The target is a bacterial phosphoglycerate mutase, an enzyme that interconverts 3-phosphoglycerate and 2-phosphoglycerate. The site is a surface formed by helices, a short stretch of strand and neighboring loops.

Target sequence: MHLYCLRHGETTYNVAGLCNDDPGDPAFLTERGVQQAEAAAERLRAVTLERIFVSALPRTQQTAAIVNRYHDLPITVHAGLNDIRSGFNNRPVSDYFAATAHDPLHARVNGGESLLDHKRRVIHFLDWLRAQSLRHVLVIAHEETLRVFAAHARGLADPDHRRLSFANGEILEFDL

The starting design is a 77-residue minibinder: MKRSALGSPEYVKALYKQIKQLKKNGQTDLAKNFKKMFKAALKQFKKYLKAYKDDDDDGDGDEKDLKELEDNLKDIE

Predicted complex (target, then binder):
């Protein structure tokens, strides 16, 4: 299976530096976020895709709607792709980092996920996806989700995957 | 001024196509999300038209697009 992984376009919460991990309290793409999704759509235009998977977060679905104008494929929601649940929805990302700094891999705050909880959920999604007998797939997700994909594909240890960075609208490719 | 990408007719039409496909597939919750996006995008397109109403050079295409998109809204309501 050849997998394309796209980070959703910029949202208002990205600009404001706020956590947004509750599907019931959505953030939507900015003007720049739409332009980033359009650029990704042009890069994927000539690619033959079979399926598009998104998270339950509307920003991934909005990005998918833009990309899918050239593919006209079913869009499937899979909760395994959801952003990490920080416990700090609608609060500064800096508050989340400060609250988890004592144990970045294992800390669970305000009913949120640890980094390792999130990794396990994403790896379970990858195992499920590998079993689907698909050849060319697009996944539209979040920076932390892409960190897990890239680290898994590259064989990186958990402390090292946190150093990876992916721009809004960036596309990764790898084989499963 | 240039038209907002968040309210371009192409983007609003793409949202409509997705809503139709999602309803056909029984994906009601996802269709509700796309419907919210469609309404917001249509509102942005209308703001653009109001801001440039006194310039007649592109009015026919934009009015045709507005009519189509309002019909699409009725279809998904």
């Amino acid at each position: 299976m050849h997998l394309y992984c796209l980070r959703h376009g910029e949202t208002t919460y990205n600009v404001a530096g706020l956590c947004n991990d509750d599907p019931g309290d959505p953030a939507f793409l900015t003007e720049r976020g739409v332009q980033q999704a359009e650029a990704a759509a042009e890069r994927l235009r000539a690619v033959t895709l079979e399926r598009i998977f998104v998270s339950a977060l509307p920003r991934t679905q909005q990005t998918a709607a833009i990309v899918n104008r050239y593919h006209d494929l079913p869009i499937t929601v899979h909760a395994g792709l959801n952003d990490i649940r920080s416990g700090f929805n609608n609060r500064p990302v800096s508050d989340y980092f400060a609250a988890t700094a004592h144990d970045p891999l294992h800390a669970r705050v305000n009913g949120g996920e640890s980094l390792l909880d999130h990794k396990r959920r994403v790896i379970h999604f990858l195992d499920w996806l590998r079993a689907q007998s698909l050849r060319h797939v697009l996944v539209i997700a979040h920076e932390e989700t892409l960190r897990v994909f890239a680290a898994h594909a590259r064989g990186l240890a958990d402390p090292d995957h946190r150093r990876l960075s992916f721009a809004n609208g960036e596309i990764l490719e790898f084989d499963l | 001024m240039k038209r907002s990408a968040l309210g371009s007719p192409e983007y609003v039409k793409a949202l409509y196509k997705q809503i139709k496909q999602l309803k056909k597939n029984g994906q009601t919750d996802l269709a509700k999300n796309f419907k919210k996006m469609f309404k917001a995008a249509l509102k942005q397109f209308k703001k653009y038209l109001k801001a440039y109403k006194d310039d007649d050079d592109d009015g026919d295409g934009d009015e045709k697009d507005l009519k189509e998109l309002e019909d699409n809204l009725k279809d998904i309501e």

The binder meets the target through an N-terminal loop, two helices and the loop between them. Facing it are polar target residues such as Glu31, Gln61, Gln62 and Arg69, mixed with nonpolar ones such as Phe28, Val34, Ala65 and Ile75. All structures and outcomes here are a model's predictions, not experimental measurements. Each round makes one or more replacements in the parent sequence, the best design so far, and is judged against it.

## Round 1: Leu6

Problem: Leu6, in the binder's N-terminal loop, rests against the target's Thr30, Glu31 and Val34. What does L6H do?

Solution: The calculation strongly disfavors it, and the binder no longer has a reliable predicted placement. Histidine is flatter and more polar than leucine, so it probably makes a poor cover for Val34 and the nonpolar parts of its neighbors.

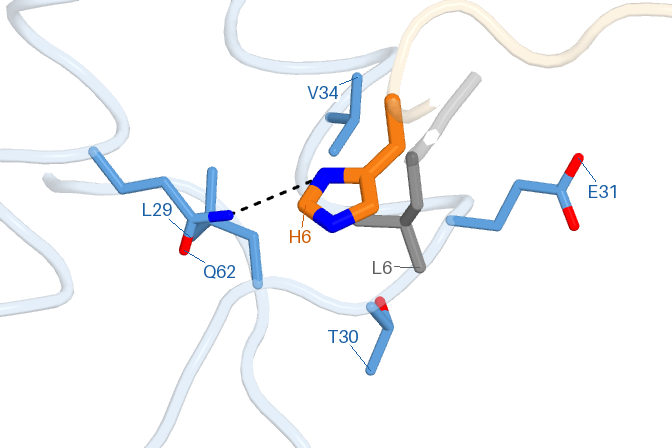
L6H beside the target's Thr30, Glu31 and Val34, with the old side chain in gray, the new one in orange and target residues in blue. Here and below, any dashes link polar atoms that lie close in one sampled model; some don't hold up in repeat predictions, and the text doesn't count them.

## Round 2: Leu6, Asn33 and Met37

Problem: In the binder's second helix, Asn33 hydrogen-bonds to the target's Gln61, and Met37 lies against Phe28, Pro58, Gln61 and Gln62. With Leu6 on its loop patch also changing, how does L6M+N33S+M37N fare?

Solution: This combination is strongly disfavored, and the model cannot dock it with confidence. Serine may be too short to reach Gln61, asparagine brings a polar group near Phe28, and methionine is more flexible than leucine. Any of these could be responsible.

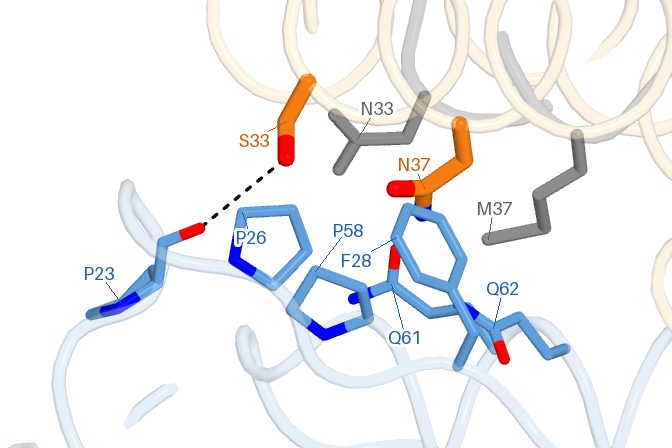
M37N and N33S with the target's Phe28, Pro58, Gln61 and Gln62.

## Round 3: Ala14

Problem: Ala14, in the binder's first helix, only grazes the target's Ala65 and Arg69. What happens with A14I?

Solution: Strongly favored by the calculation, A14I becomes the parent sequence. Ile14 packs against Arg69, and the binder's Leu6 gains a backbone hydrogen bond to Glu31. Arginine has a hydrocarbon stem beneath its charged tip, and the larger side chain likely fills space beside it that alanine leaves open.

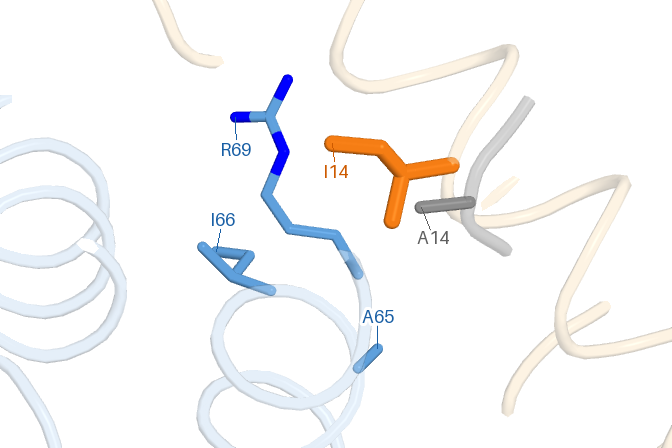
A14I with the target's Ala65, Ile66 and Arg69.

## Round 4: Phe34

Problem: The binder's Phe34, in the second helix, contacts the target's Gln61, Ala65 and Ile75. Can F34M do the same job?

Solution: The replacement is strongly disfavored. Met34 keeps Gln61 and Ala65 but loses Ile75, and the backbone bond from the binder's Leu6 to Glu31 disappears. In these surroundings, a slender chain seems to fill the space less well than a ring.

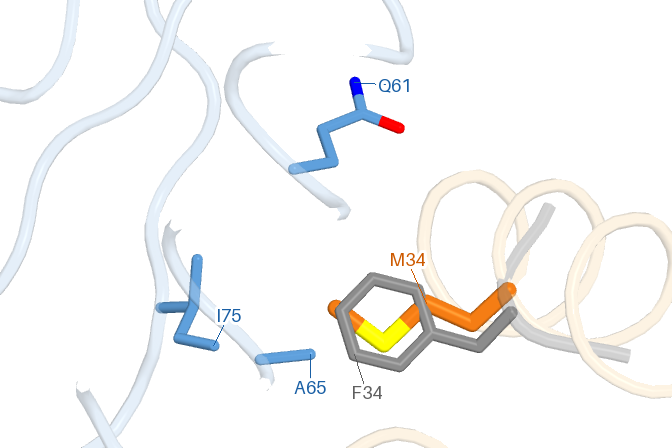
F34M with the target's Gln61, Ala65 and Ile75.

## Round 5: Phe34 again

Problem: F34V puts a short, branched side chain where the binder's ring meets Gln61, Ala65 and Ile75. How does it compare?

Solution: The calculation strongly disfavors valine too, and the pose becomes uncertain. Valine probably lacks the reach for this surface, and it is also a weaker helix former.

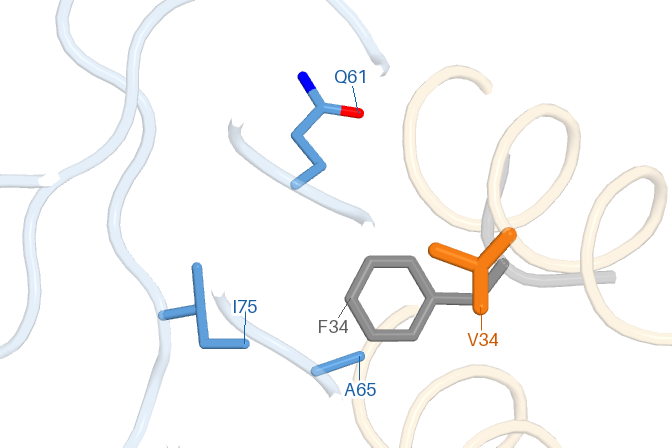
F34V alongside the target's Gln61, Ala65 and Ile75.

## Round 6: Ala40

Problem: Ala40, farther along the binder's second helix, has no consistent contact with the target. Does A40M change anything?

Solution: It is favored and is carried forward. Met40 reaches the target's Phe28, and methionine's flexible, sulfur-containing chain suits an aromatic face, which plausibly explains the gain. Meanwhile, the binder's Gln18 trades packing against Asn68 for a hydrogen bond to the backbone of Ala65.

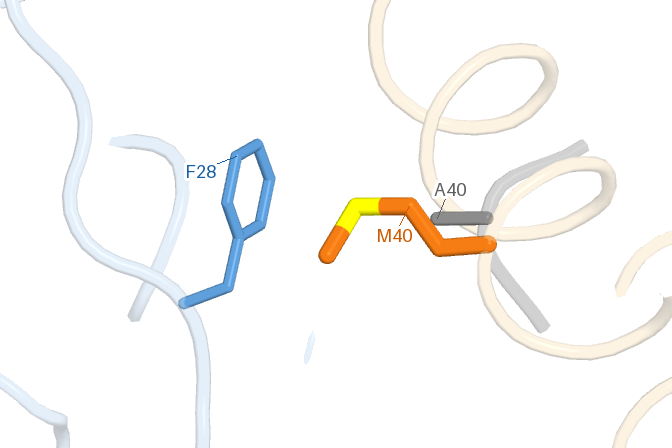
A40M with the target's Phe28.

## Round 7: Asp29

Problem: Asp29, early in the binder's second helix, makes no lasting target contact. What is the effect of D29E?

Solution: The calculation is essentially indifferent, so the parent sequence stays. Glu29 keeps the charge and also finds no partner, which suggests that its extra length just extends into solvent.

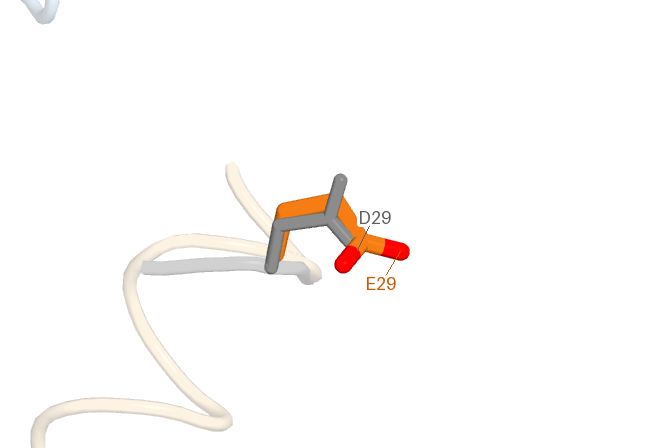
D29E, with no target residue close enough to be drawn.

## Round 8: Leu30

Problem: The binder's Leu30, in the second helix, sits on the target's Gln61, Ile75 and Val77. How is L30H received?

Solution: It is strongly disfavored, with no dependable binding pose. Ile75 and Val77 form a nonpolar patch on the strand, where histidine's ring nitrogens would likely lose water without finding good hydrogen-bond partners.

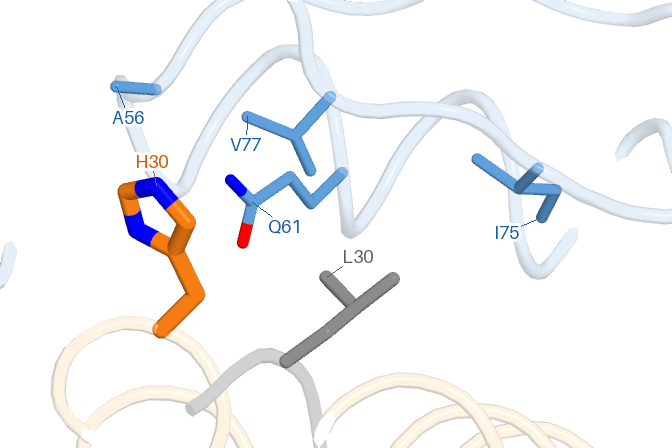
L30H with the target's Gln61, Ile75 and Val77.

## Round 9: Phe34 alongside Met40

Problem: In the parent sequence, which now carries Met40, Phe34 touches the target's Gln61 and Ala65. What does F34M do here?

Solution: The calculation disfavors it, though by less than before. Met34 retains only Ala65, again suggesting that methionine, as a lone replacement, covers less of the target than the ring does.

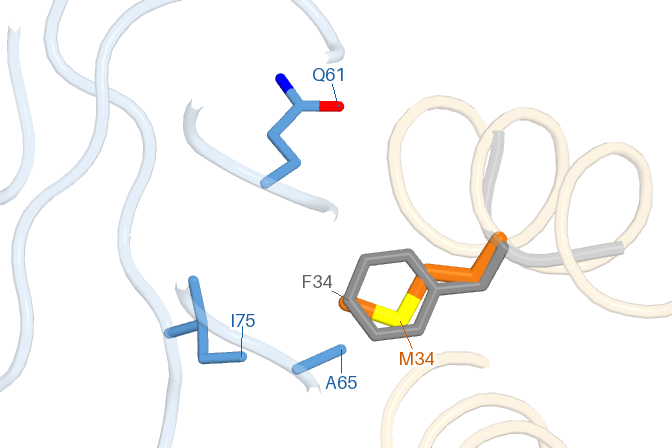
F34M near the target's Gln61, Ala65 and Ile75.

## Round 10: Leu30 again

Problem: L30S puts a small hydroxyl-bearing residue where the binder's leucine meets Gln61, Ile75 and Val77. What follows?

Solution: Serine is strongly disfavored, and the model again fails to settle on a placement. Both a bulky and a small polar residue have now fared badly here, which points to a need for nonpolar contact with the strand.

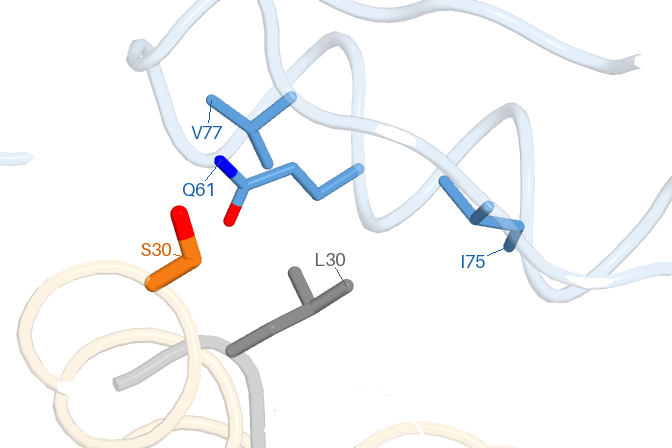
L30S with the target's Gln61, Ile75 and Val77.

## Round 11: Leu22, Phe34 and Met37

Problem: Leu22, in the binder's first helix, has no stable target contact. Phe34 touches Gln61 and Ala65, while Met37 touches Phe28, Pro58, Gln61 and Gln62. What comes of L22F+F34M+M37A?

Solution: The trio is favored by the calculation and becomes the parent sequence. Phe22 reaches Ile75, Met34 holds Gln61 and Ala65, and Ala37 keeps Phe28 and Gln62.

The rest of the binder adjusts. Tyr11 gains packing on the target's Val34, Ile14 on Ala65, and Gln18 on Ile75. Leu30 loses Ile75, and the hydrogen bonds from Tyr11 to Gln62 and from Gln18 to the Ala65 backbone go. Since F34M alone is disfavored, its effect may depend on its companions: perhaps a new ring at 22 and less bulk at 37 let the helices settle differently. No single replacement can take the credit.

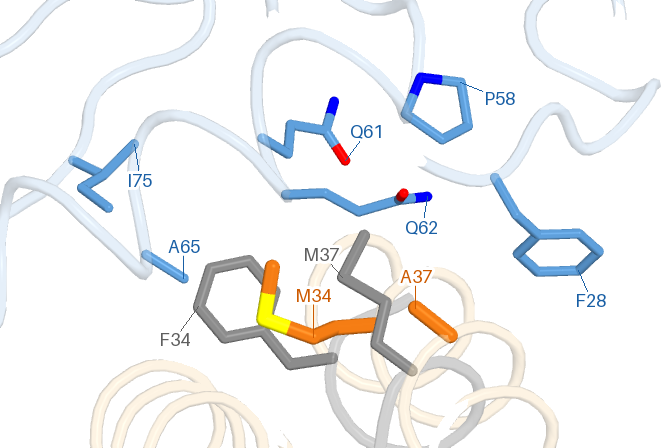
M37A and F34M with the target's Phe28, Pro58, Gln61, Gln62, Ala65 and Ile75.

## Round 12: Gln18

Problem: Gln18, in the binder's first helix, packs against the target's Ala65 and Ile75 and hydrogen-bonds to Asn68. How does Q18L fare?

Solution: The calculation rates it about even, and Gln18 stays. Leu18 contacts Gln61 and Ile75 but cannot make the side-chain hydrogen bond. Elsewhere in the binder, Tyr11 bonds to Gln62 again, Leu15 packs against Gln62, and Lys17 forms a salt bridge with Asp72. Against that, Ile14 loses Arg69, Gln21 loses its bond to the Leu73 backbone, and Phe22 loses Ile75. The gains and losses appear to cancel.

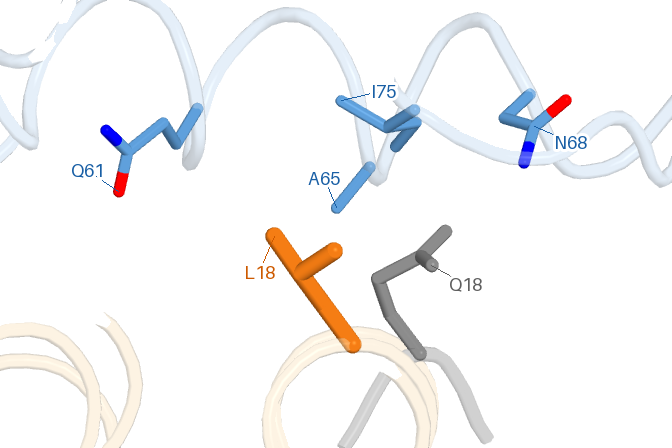
Q18L with the target's Gln61, Ala65, Asn68 and Ile75.

## Round 13: Ile14, Gln18 and Phe22

Problem: Along the binder's first helix, Ile14 contacts the target's Ala65, Ile66 and Arg69, Gln18 contacts Ala65, Asn68 and Ile75, and Phe22 contacts Ile75. What about I14V+Q18R+F22Y?

Solution: The set is strongly disfavored, leaving no trustworthy pose. Valine offers less bulk, arginine brings positive charge toward the target's Arg69, and tyrosine adds a hydroxyl near nonpolar Ile75. Each is a possible cause, but this round cannot separate them.

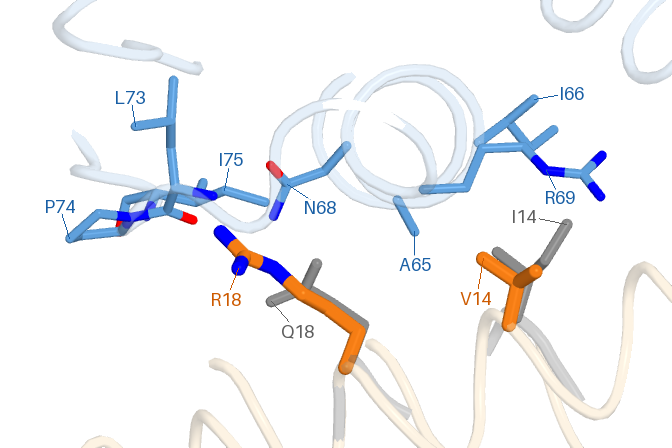
Q18R and I14V, with the variant laid onto the earlier design's pose, near the target's Ala65, Ile66, Asn68, Arg69 and Ile75.

## Round 14: Glu10

Problem: Glu10, in the binder's first helix, forms a salt bridge with the target's Arg69. What does E10D do?

Solution: It makes little difference to the calculation, and Glu10 is retained. The shorter Asp10 has no regular target contact, so the bridge seems to add little, as is common for charge pairs exposed to water.

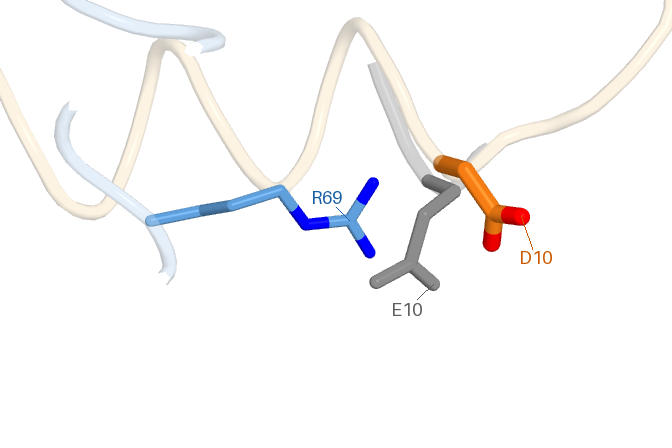
E10D with the target's Arg69.

## Round 15: Gln21

Problem: Gln21, in the binder's first helix, hydrogen-bonds to the backbone of the target's Leu73. How does Q21Y compare?

Solution: The calculation strongly disfavors it. Tyr21 lies against Pro74 instead of making that bond. The binder's Met34 gains Gln62, but Gln18 loses its bond to Asn68, Phe22 loses Ile75, and Leu6 loses Thr30. The bulky ring may shift the helix. Still, Q18L gives up several of the same contacts without a net penalty, so those losses alone do not explain the result.

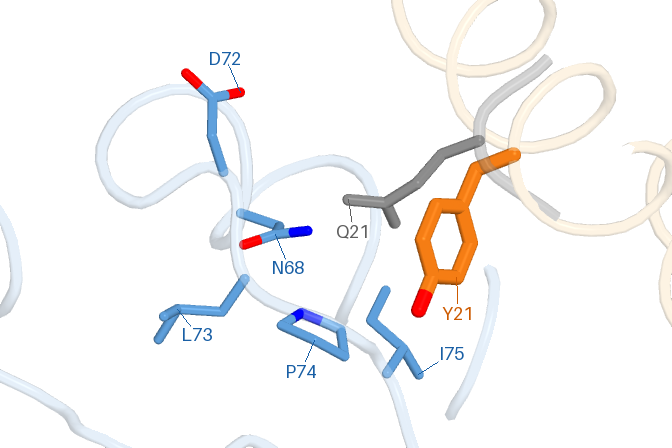
Q21Y with the target's Asn68, Asp72, Leu73, Pro74 and Ile75.

## Round 16: Gly7

Problem: Gly7, in the binder's N-terminal loop, just brushes the target's Glu31. What happens with G7E?

Solution: The variant is neither favored nor disfavored to any real degree, and it is not kept. Glu7 finds no consistent partner. The binder's Ser4 gains packing against Glu31, while Leu6 loses Thr30 and Val34, and Lys36 loses Phe28. The contacts do not explain why these losses cost so little.

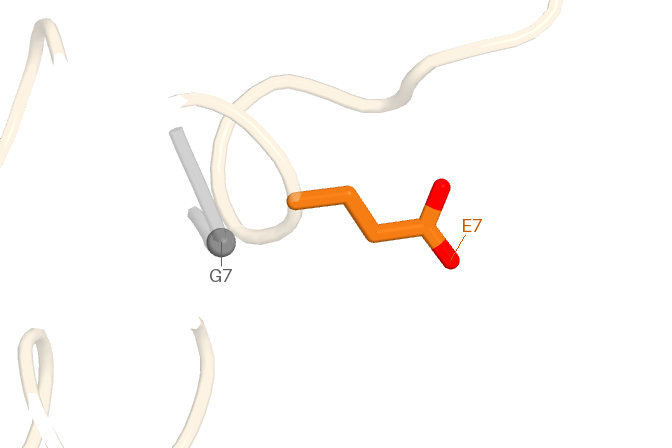
G7E, which has no target residue near enough to show.

## The resulting design

The best design comes from round 11 and carries A14I+L22F+F34M+M37A+A40M. The calculation strongly favors it over the start, and its predicted interface is confident.

Final sequence: MKRSALGSPEYVKILYKQIKQFKKNGQTDLAKNMKKAFKMALKQFKKYLKAYKDDDDDGDGDEKDLKELEDNLKDIE

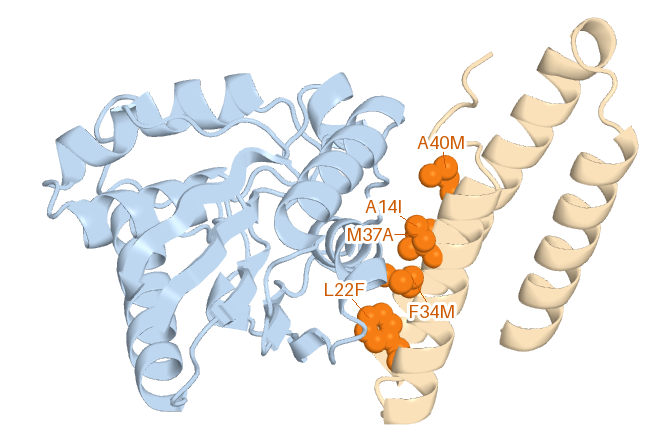
The whole final complex, with the target in pale blue, the binder in pale orange and the side chains that differ from the start as orange spheres.

## What this target wants

The predictions favor nonpolar side chains with enough reach to cover the target's exposed patches. On the binder, that means leucine at 6 for Thr30 and Val34, isoleucine at 14 for Ala65, Ile66 and Arg69, leucine at 30 for the strand around Val77, and methionine at 40 for Phe28. Position 34 needs a sizable hydrophobic residue over Gln61 and Ala65. Phenylalanine is preferred in single replacements, and methionine is favored only in company with Phe22, which reaches Ile75, and Ala37.

Around this core, the modelled binder hydrogen-bonds to Glu31 through its N-terminal loop and to the backbones of Leu73 and Ile75 through Gln21 and Gln27. Position 18 accepts glutamine or leucine, and the changes tried at 7, 10 and 29 matter little. The predictions argue against histidine at 6, polar residues at 30, valine at 34 and tyrosine at 21.